# A small helical binder against a phosphotransferase surface

How does a small protein grip a surface that is greasy in one place, positively charged in another, and edged by a strand with open backbone groups? Oily patches want matching bulk, charges want partners, and backbone groups want hydrogen bonds. One short chain has to meet all three needs without clashing.

The target is an aminoglycoside phosphotransferase family protein from Salinicola corii, possibly a single domain of it. The binder is a 63-residue minibinder. Structures and binding outcomes alike are computed, the outcomes being judged from modelled interfaces, and nothing here is measured.

Target sequence: MALVAYRLPRVFSHGDLHPQNVLIQNSTGAPVLIDWDHAGMLPVGCDLARLLLSVPPRLAESWIEAAQERKGGPRPDAMLLGWLIMTYFAMSQRHSEFHDTEAGRHLHRRFAELSSRRRPGVGGVFHEN

Starting binder sequence: MPELSDDAEFLRKAVLLANAYKLRAQGYDATPEDVEKEFKDSDSPEILKRAIKKLKKKLKERQ

Backbone model:
């Protein structure tokens, strides 16, 4: 997982996006992000993993997949992979036996599936390379 | 209510879900709807902190 995380696209990120760093304005319902002290270029999915860390991993995965499907597009989903890797690391730090839980085994299996679909720019399934 | 972009609406819903489950981990029987009702006017970190405290009290009384 660490080597794949290192190669993920880096995007401008909040860097500490826990749920209480987001205010909800009454007049608009719009989210407002606060406390940008940790902002920087981080792997895609880091902010989302921090935000949804309290959510059961399968539910968070389904939520992300549903949102990604609405947008469409032919590209591999780097956001889902980034979210998965960062969630696995964060949960493992908080729960030493996470790898041995149903959720941990599920995320590890999903990592293998999603990693096999993402190819670093050397030609895809449809190319002879 | 004004129209939000798809990304803003996703983030809004994700925040409600995350706060609800953070409260559930603490033993409160929270839903995203409970959070939405209580957090609807959180224009500052101080107001948000008071909203969280008030929601916890409401949920404890309901349980």

The target's greasy patch includes Leu48, Leu51, Leu59 and Trp63, with Arg70 and Lys71 close by. Its strand residues include Val22, Ile24 and Gly29. The binder lays helix 1 across much of this site, helped by its loops and helix 3. Each step tests swaps on the parent sequence, the best design so far.

## 1. N19W

What happens when Asn19, on the binder's helix 1 near the target's Pro19 and Gln20, becomes tryptophan?

The design is predicted to bind better, so N19W joins the parent sequence. Asn19 makes only marginal contact, while Trp19 lies against Pro19 and Gln20 and its side chain hydrogen-bonds to the backbone of Pro19. The likely gain is aromatic surface against proline.

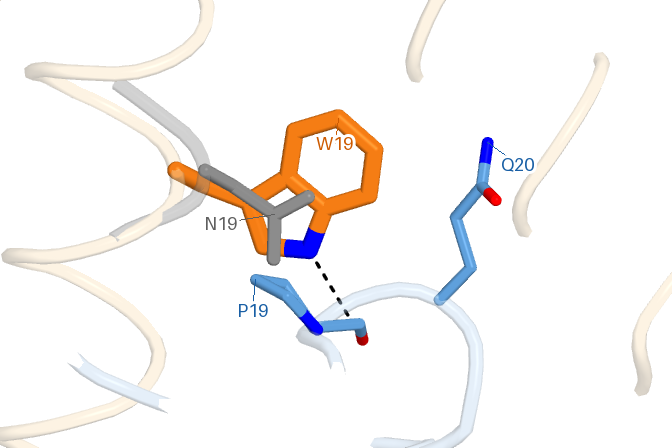
Close-up of N19W, with the old side chain in gray, the new one in orange and the target's Pro19 and Gln20 in blue. Throughout, dashed lines are the polar contacts of just the one model drawn; the text goes by what most predictions agree on, which may be fewer bonds.

## 2. A18N/K22R

Next on helix 1, can Ala18 become asparagine while Lys22, a turn further on, becomes arginine?

The modelled interaction gets much weaker, and the parent sequence stays. Ala18's backbone hydrogen bond to the target's Ser54 is gone. Asn18 instead touches Pro19 and Leu51 and bonds to the backbone of Leu51, while Arg22 gains contact with Ser54. Perhaps a larger, polar side chain suits this tight spot poorly, though the two swaps are not separated here.

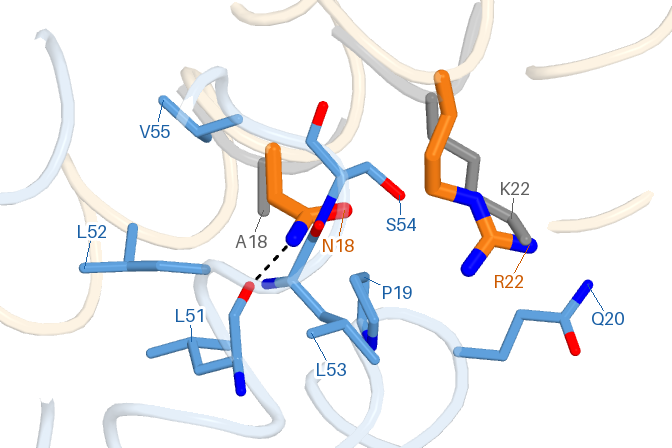
Close-up of A18N/K22R, with the target's Pro19, Gln20 and the stretch from Leu51 to Val55.

## 3. A8L/K13L

Would more grease on helix 1 help, with Ala8 and Lys13 both changed to leucine?

Predicted binding stays about level, so neither swap is kept. Leu8 still meets the target's Pro31 and Leu13 still meets Trp63, as the old residues do. The binder's Arg12 gains contact with Pro31, but the side chains of Ser42 and Asp43 lose hydrogen bonds to the backbone of Ile24 and Asn26. These changes may offset one another.

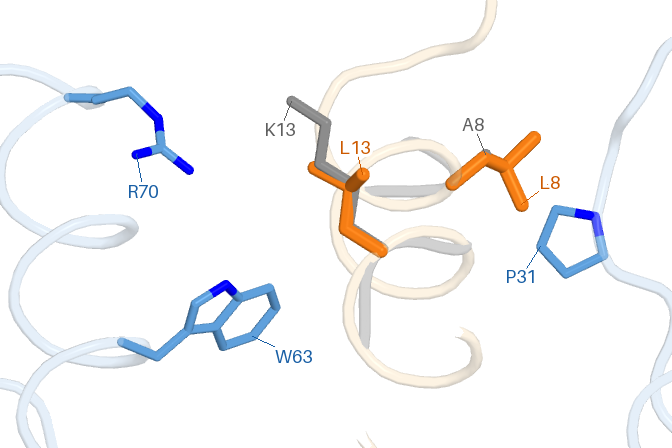
Close-up of A8L/K13L, with the target's Pro31, Trp63 and Arg70.

## 4. D7N/A18L/Y21L/S42A

What if three helix 1 residues change, Asp7 to asparagine and Ala18 and Tyr21 to leucine, along with Ser42 to alanine in the loop before helix 3?

This version is predicted to bind far worse, and the parent sequence is unchanged. Asp7 loses its salt bridge with the target's Lys71, position 18 its backbone bond to Ser54, and position 42 its hydrogen bonds to Ile24. Leu21 has no steady contact, where Tyr21 reaches Ser54, Val55, Pro56 and Leu59. Lost polar partners probably contribute, but the four swaps cannot be ranked.

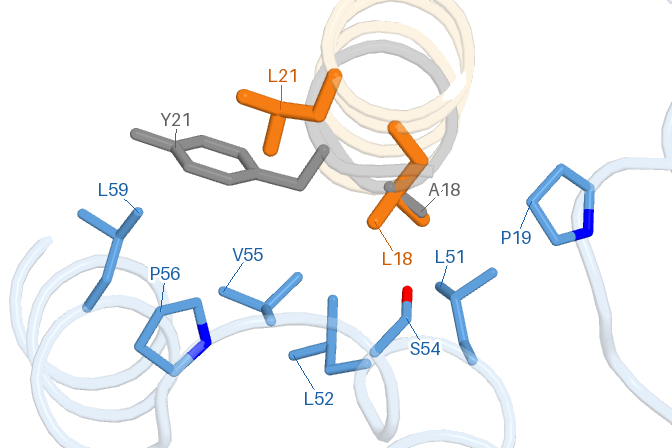
Close-up of A18L and Y21L, with the target's Pro19, Leu51, Leu52, Ser54, Val55, Pro56 and Leu59.

## 5. K13R/L16F/K37D/F39L

How does the design respond when helix 1 takes Lys13 to arginine and Leu16 to phenylalanine, while helix 2 takes Lys37 to aspartate and Phe39 to leucine?

The modelled interaction gets stronger, and all four swaps enter the parent sequence. Arg13 keeps the contact with the target's Trp63, and Phe16 reaches Ile24, which Leu16 does not steadily touch. Arg12 also gains a bond to the backbone of Gly29, though Ser42 and Asp43 lose side-chain bonds. Position 37 has no steady contact before or after, and 39 only a marginal one. Phe16's added greasy surface is a plausible help, but the credit is shared.

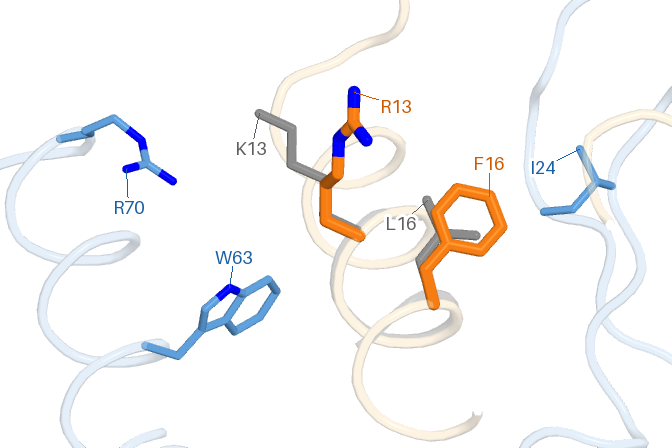
Close-up of K13R and L16F, with the target's Ile24, Trp63 and Arg70.

## 6. P2R/D7R/R13F/S44N

Can the binder take arginine at Pro2 in its first loop and at Asp7 on helix 1, plus phenylalanine at Arg13 and asparagine at Ser44 in the later loop?

There is no clear change in predicted binding, and the parent sequence stands. Arg2 loses Pro2's contact with the target's Thr28, and Arg7 loses the salt bridge with Lys71, as expected when like charges meet. Phe13 still covers Trp63, and position 44 stays marginal at Leu23. The contacts do not explain why these losses cost so little.

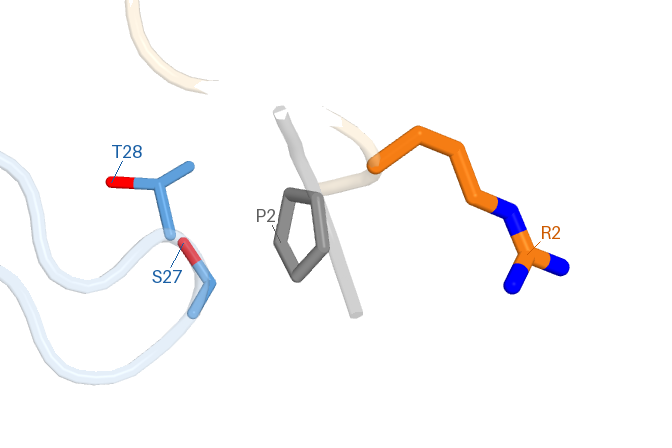
Close-up of P2R, with the target's Ser27 and Thr28.

## 7. L17F/L48V

What follows if Leu17, in the greasy stretch of helix 1, becomes phenylalanine and Leu48, on helix 3, becomes valine?

The pair is predicted to bind worse, so the parent sequence keeps both leucines. Phe17 trades the target's Val55 for Leu59 while holding Trp63. The smaller Val48 loses Gln20 and most of its contact with Leu23, a loss that may matter, although either swap could be to blame.

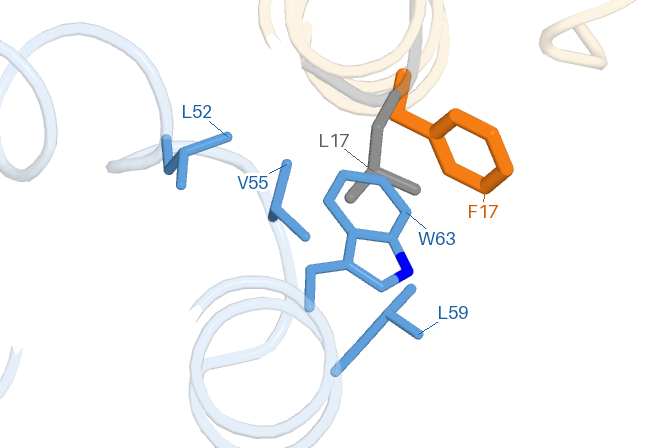
Close-up of L17F, with the target's Leu52, Val55, Leu59 and Trp63.

## 8. D29N

Does the charge on Asp29, in a binder loop, matter when asparagine replaces it?

Predicted binding is essentially unchanged, and the swap is not carried forward. Neither residue has a steady contact with the target, so removing this charge probably has little to act on.

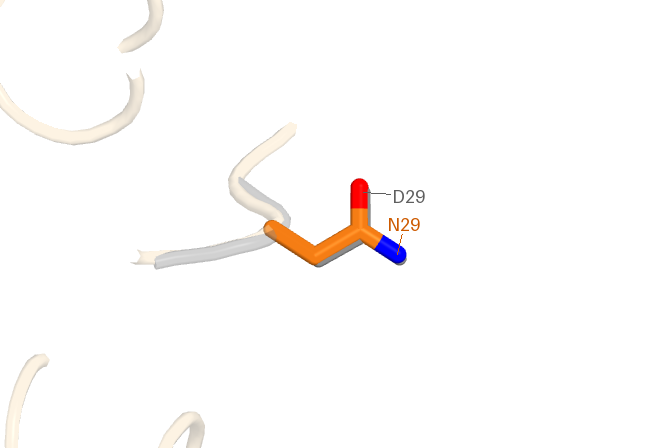
Close-up of D29N, where no target residue is close enough to be drawn.

## 9. L11W/V15A

On helix 1, what does it do to enlarge Leu11 to tryptophan and trim Val15, one turn along, to alanine?

The new version is predicted to bind better, and both swaps join the parent sequence. Leu11 touches the target's Pro31, whereas Trp11 meets Leu17, Asp47, Leu48 and Leu51. Ala15 keeps Val22 but gives up Leu51. The binder's Asp6 and Arg12 also gain contact with Lys71 and Pro31. Broad aromatic surface among leucines is the likely benefit, though the share due to V15A is unknown.

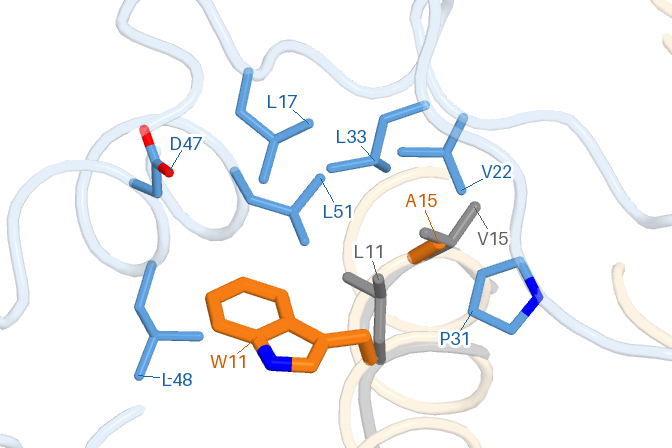
Close-up of L11W/V15A, with the target's Leu17, Val22, Pro31, Leu33, Asp47, Leu48 and Leu51.

## 10. D6Y/L17F/K22E/S44G

What if helix 1 takes Asp6 to tyrosine, Leu17 to phenylalanine and Lys22 to glutamate, while Ser44 in the loop becomes glycine?

The modelled interaction becomes far weaker, and the parent sequence remains. The whole binder shifts. Tyr6 leaves the target's Lys71 for Met79, and the binder's Leu4 loses Gly29 and Ala30. Phe17 adds Leu59, and Glu22 touches Pro19 and bonds to Ser54, yet these do not rescue the result. Losing an acid beside Lys71 may hurt, but no single swap can be blamed.

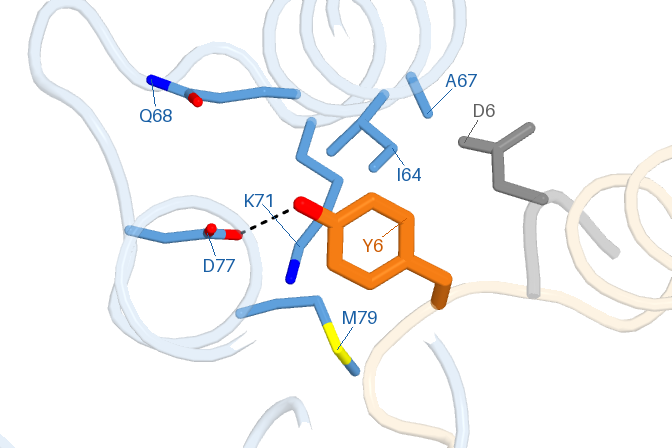
Close-up of D6Y, the old binder laid onto the new pose, with the target's Ile64, Ala67, Gln68, Lys71, Asp77 and Met79.

## 11. F10W/A15I/K22W/S42G

Could still more bulk on helix 1 help, with Phe10 and Lys22 changed to tryptophan and Ala15 to isoleucine, while Ser42 in the loop becomes glycine?

Predicted binding falls sharply, so the parent sequence is kept. Trp10 holds Phe10's contacts and adds a side-chain bond to the backbone of the target's Trp63. Ile15 adds Ile24 and Leu51, Trp22 reaches Gln20, and Gly42 keeps its backbone bond to Ile24. Yet the binder shifts, and Leu4 and Asp6 lose their contacts. The extra bulk may be more than the fit allows.

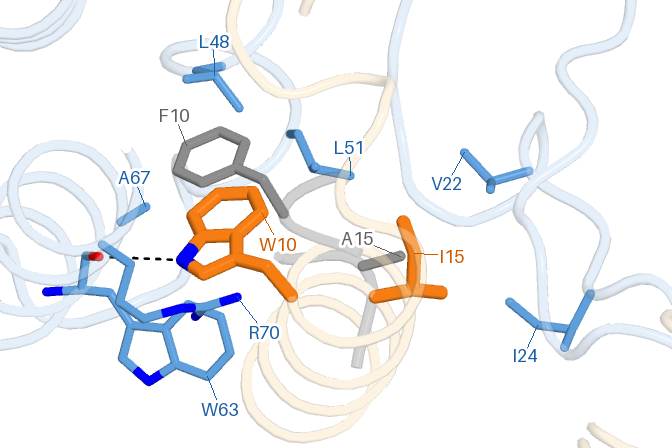
Close-up of F10W and A15I, with the target's Val22, Ile24, Leu48, Leu51, Trp63, Ala67 and Arg70.

## 12. A14T

How does helix 1 fare with a slightly larger, polar threonine in place of Ala14, which sits against the target's Trp63?

The modelled interaction holds level, and alanine stays in the parent sequence. Thr14 touches Leu51 and Leu52 and hydrogen-bonds to Trp63, but the binder's Asp6 loses Lys71. Gain and loss may roughly cancel.

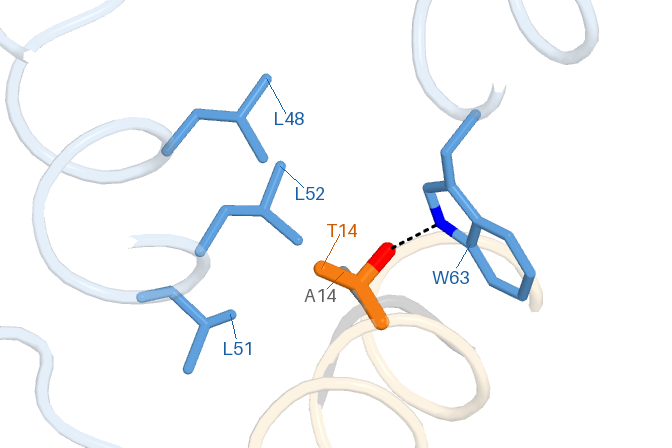
Close-up of A14T, with the target's Leu48, Leu51, Leu52 and Trp63.

## 13. L48Q

Can helix 3 trade the greasy Leu48 for a polar glutamine?

It can, with predicted binding about the same, though the parent sequence does not change. Gln48 still covers the target's Gln20 and Leu23, and its side chain adds a bond to the backbone of Val22. That bond may repay the lost greasiness.

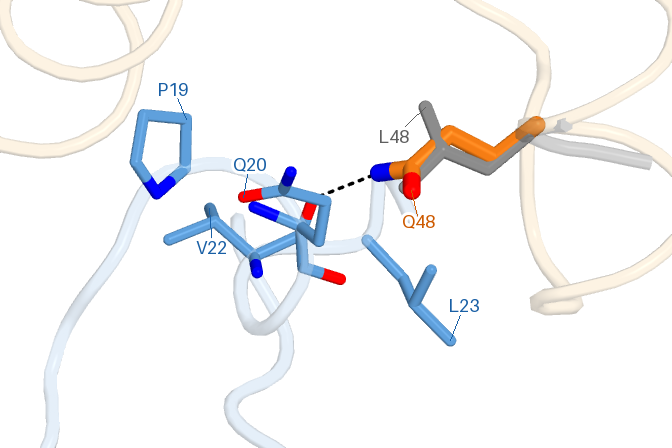
Close-up of L48Q, with the target's Pro19, Gln20, Val22 and Leu23.

## 14. R13L

What if Arg13 on helix 1, lying against the target's Trp63 with Arg70 nearby, becomes leucine?

This single swap is predicted to bind far worse, and arginine stays in the parent sequence. The model no longer settles on a trustworthy placement of the binder, so its contacts cannot be read. Removing a positive charge near Arg70 might seem helpful, and steps 3 and 6 tolerate greasy residues here in other company. The contacts leave this drop unexplained.

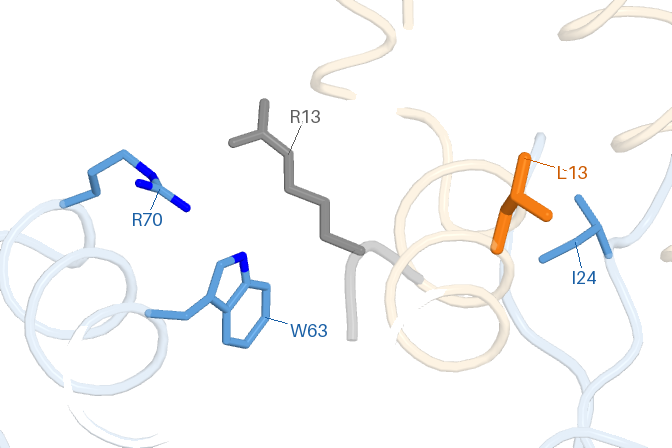
Close-up of R13L, the variant laid onto the earlier design's pose, with the target's Ile24, Trp63 and Arg70.

## 15. D6E/F10I/Y21D/S42A

How do four swaps fare together: Asp6 to glutamate, Phe10 to isoleucine and Tyr21 to aspartate on helix 1, and Ser42 to alanine in the loop?

The combination is predicted to bind far worse, leaving the parent sequence as it was. Glu6 has only slight contact with the target's Lys71, Ile10 loses Leu48, and Asp21 keeps Val55 alone of Tyr21's four partners. Ala42 retains the backbone bond to Ile24, but Leu4 loses Gly29 and Ala30. A short, charged residue is probably a poor match for the greasy surface at position 21, though the swaps are not separated.

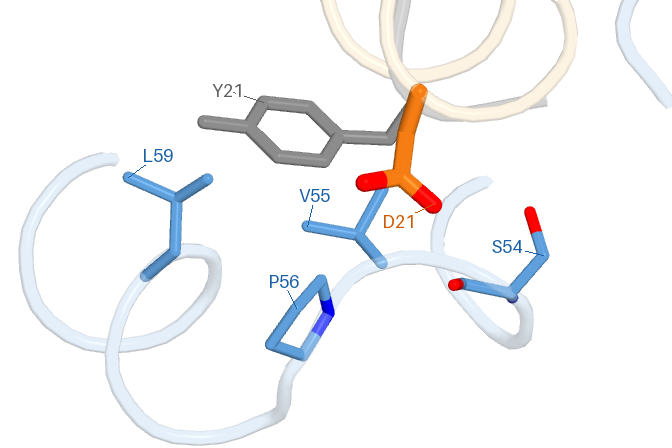
Close-up of Y21D, with the target's Ser54, Val55, Pro56 and Leu59.

## 16. K22R

Does arginine in place of Lys22, near the end of helix 1, make a difference by itself?

Predicted binding stays about where it is, and lysine remains in the parent sequence. Arg22 forms a hydrogen bond to the target's Gln20, where Lys22 has only marginal contacts. Both side chains carry a positive charge, which may be why the exchange is mild.

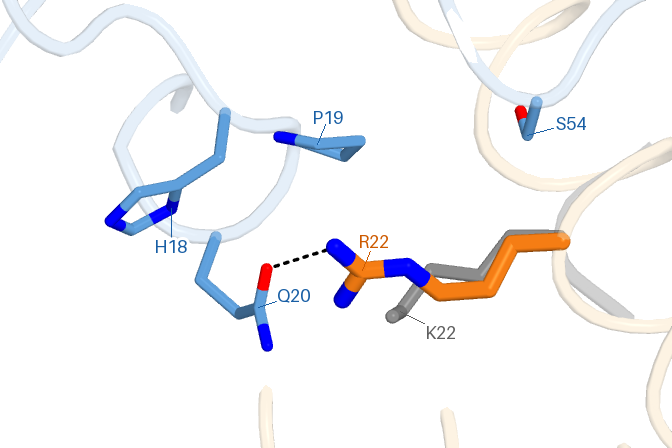
Close-up of K22R, with the target's His18, Pro19, Gln20 and Ser54.

## The best design

The best design is the parent sequence from step 9. It carries N19W, K13R, L16F, K37D, F39L, L11W and V15A, and is predicted to bind far better than the starting binder.

Final binder sequence: MPELSDDAEFWRRAAFLAWAYKLRAQGYDATPEDVEDELKDSDSPEILKRAIKKLKKKLKERQ

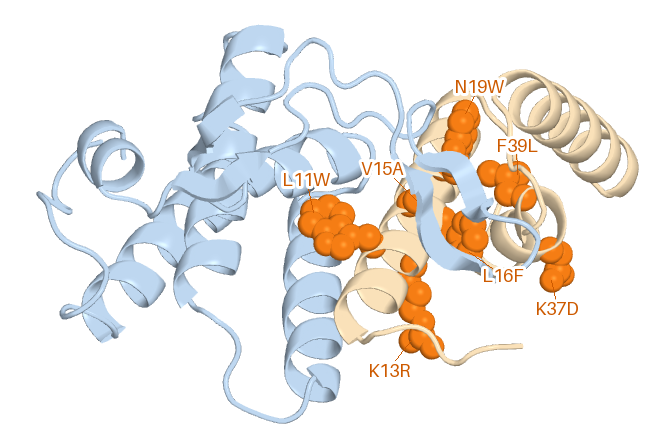
The whole final complex, with the target in pale blue, the binder in pale orange and the side chains that differ from the start as orange spheres.

## What this target wants from a binder

The predictions favor a helix 1 that carries most of the interface. Tryptophan at 19 has the clearest support, since it is tested alone; it suits the target's Pro19 and Gln20. Tryptophan at 11, among the target's leucines, and phenylalanine at 16, against Ile24, also look favorable, but each arrives with other swaps.

Phe10, Leu17 and Tyr21 are best left alone: every replacement tried there belongs to a losing group, though none is tested singly. Position 18 seems to want a small residue whose backbone can bond to Ser54, as both larger replacements sit in losing groups. Alanine at 15 is the safer choice over isoleucine, with the same caution.

Arginine at 13 is worth keeping in the final design, even though greasy residues pass there in earlier combinations. An acid at 6 or 7 suits Lys71, but step 6 shows that the salt bridge from 7 can go without a clear predicted cost. Positions 14, 22, 29 and 48 accept the mild single swaps tried. The main things to avoid are piling bulk onto a helix that already fits and changing several contact residues at once.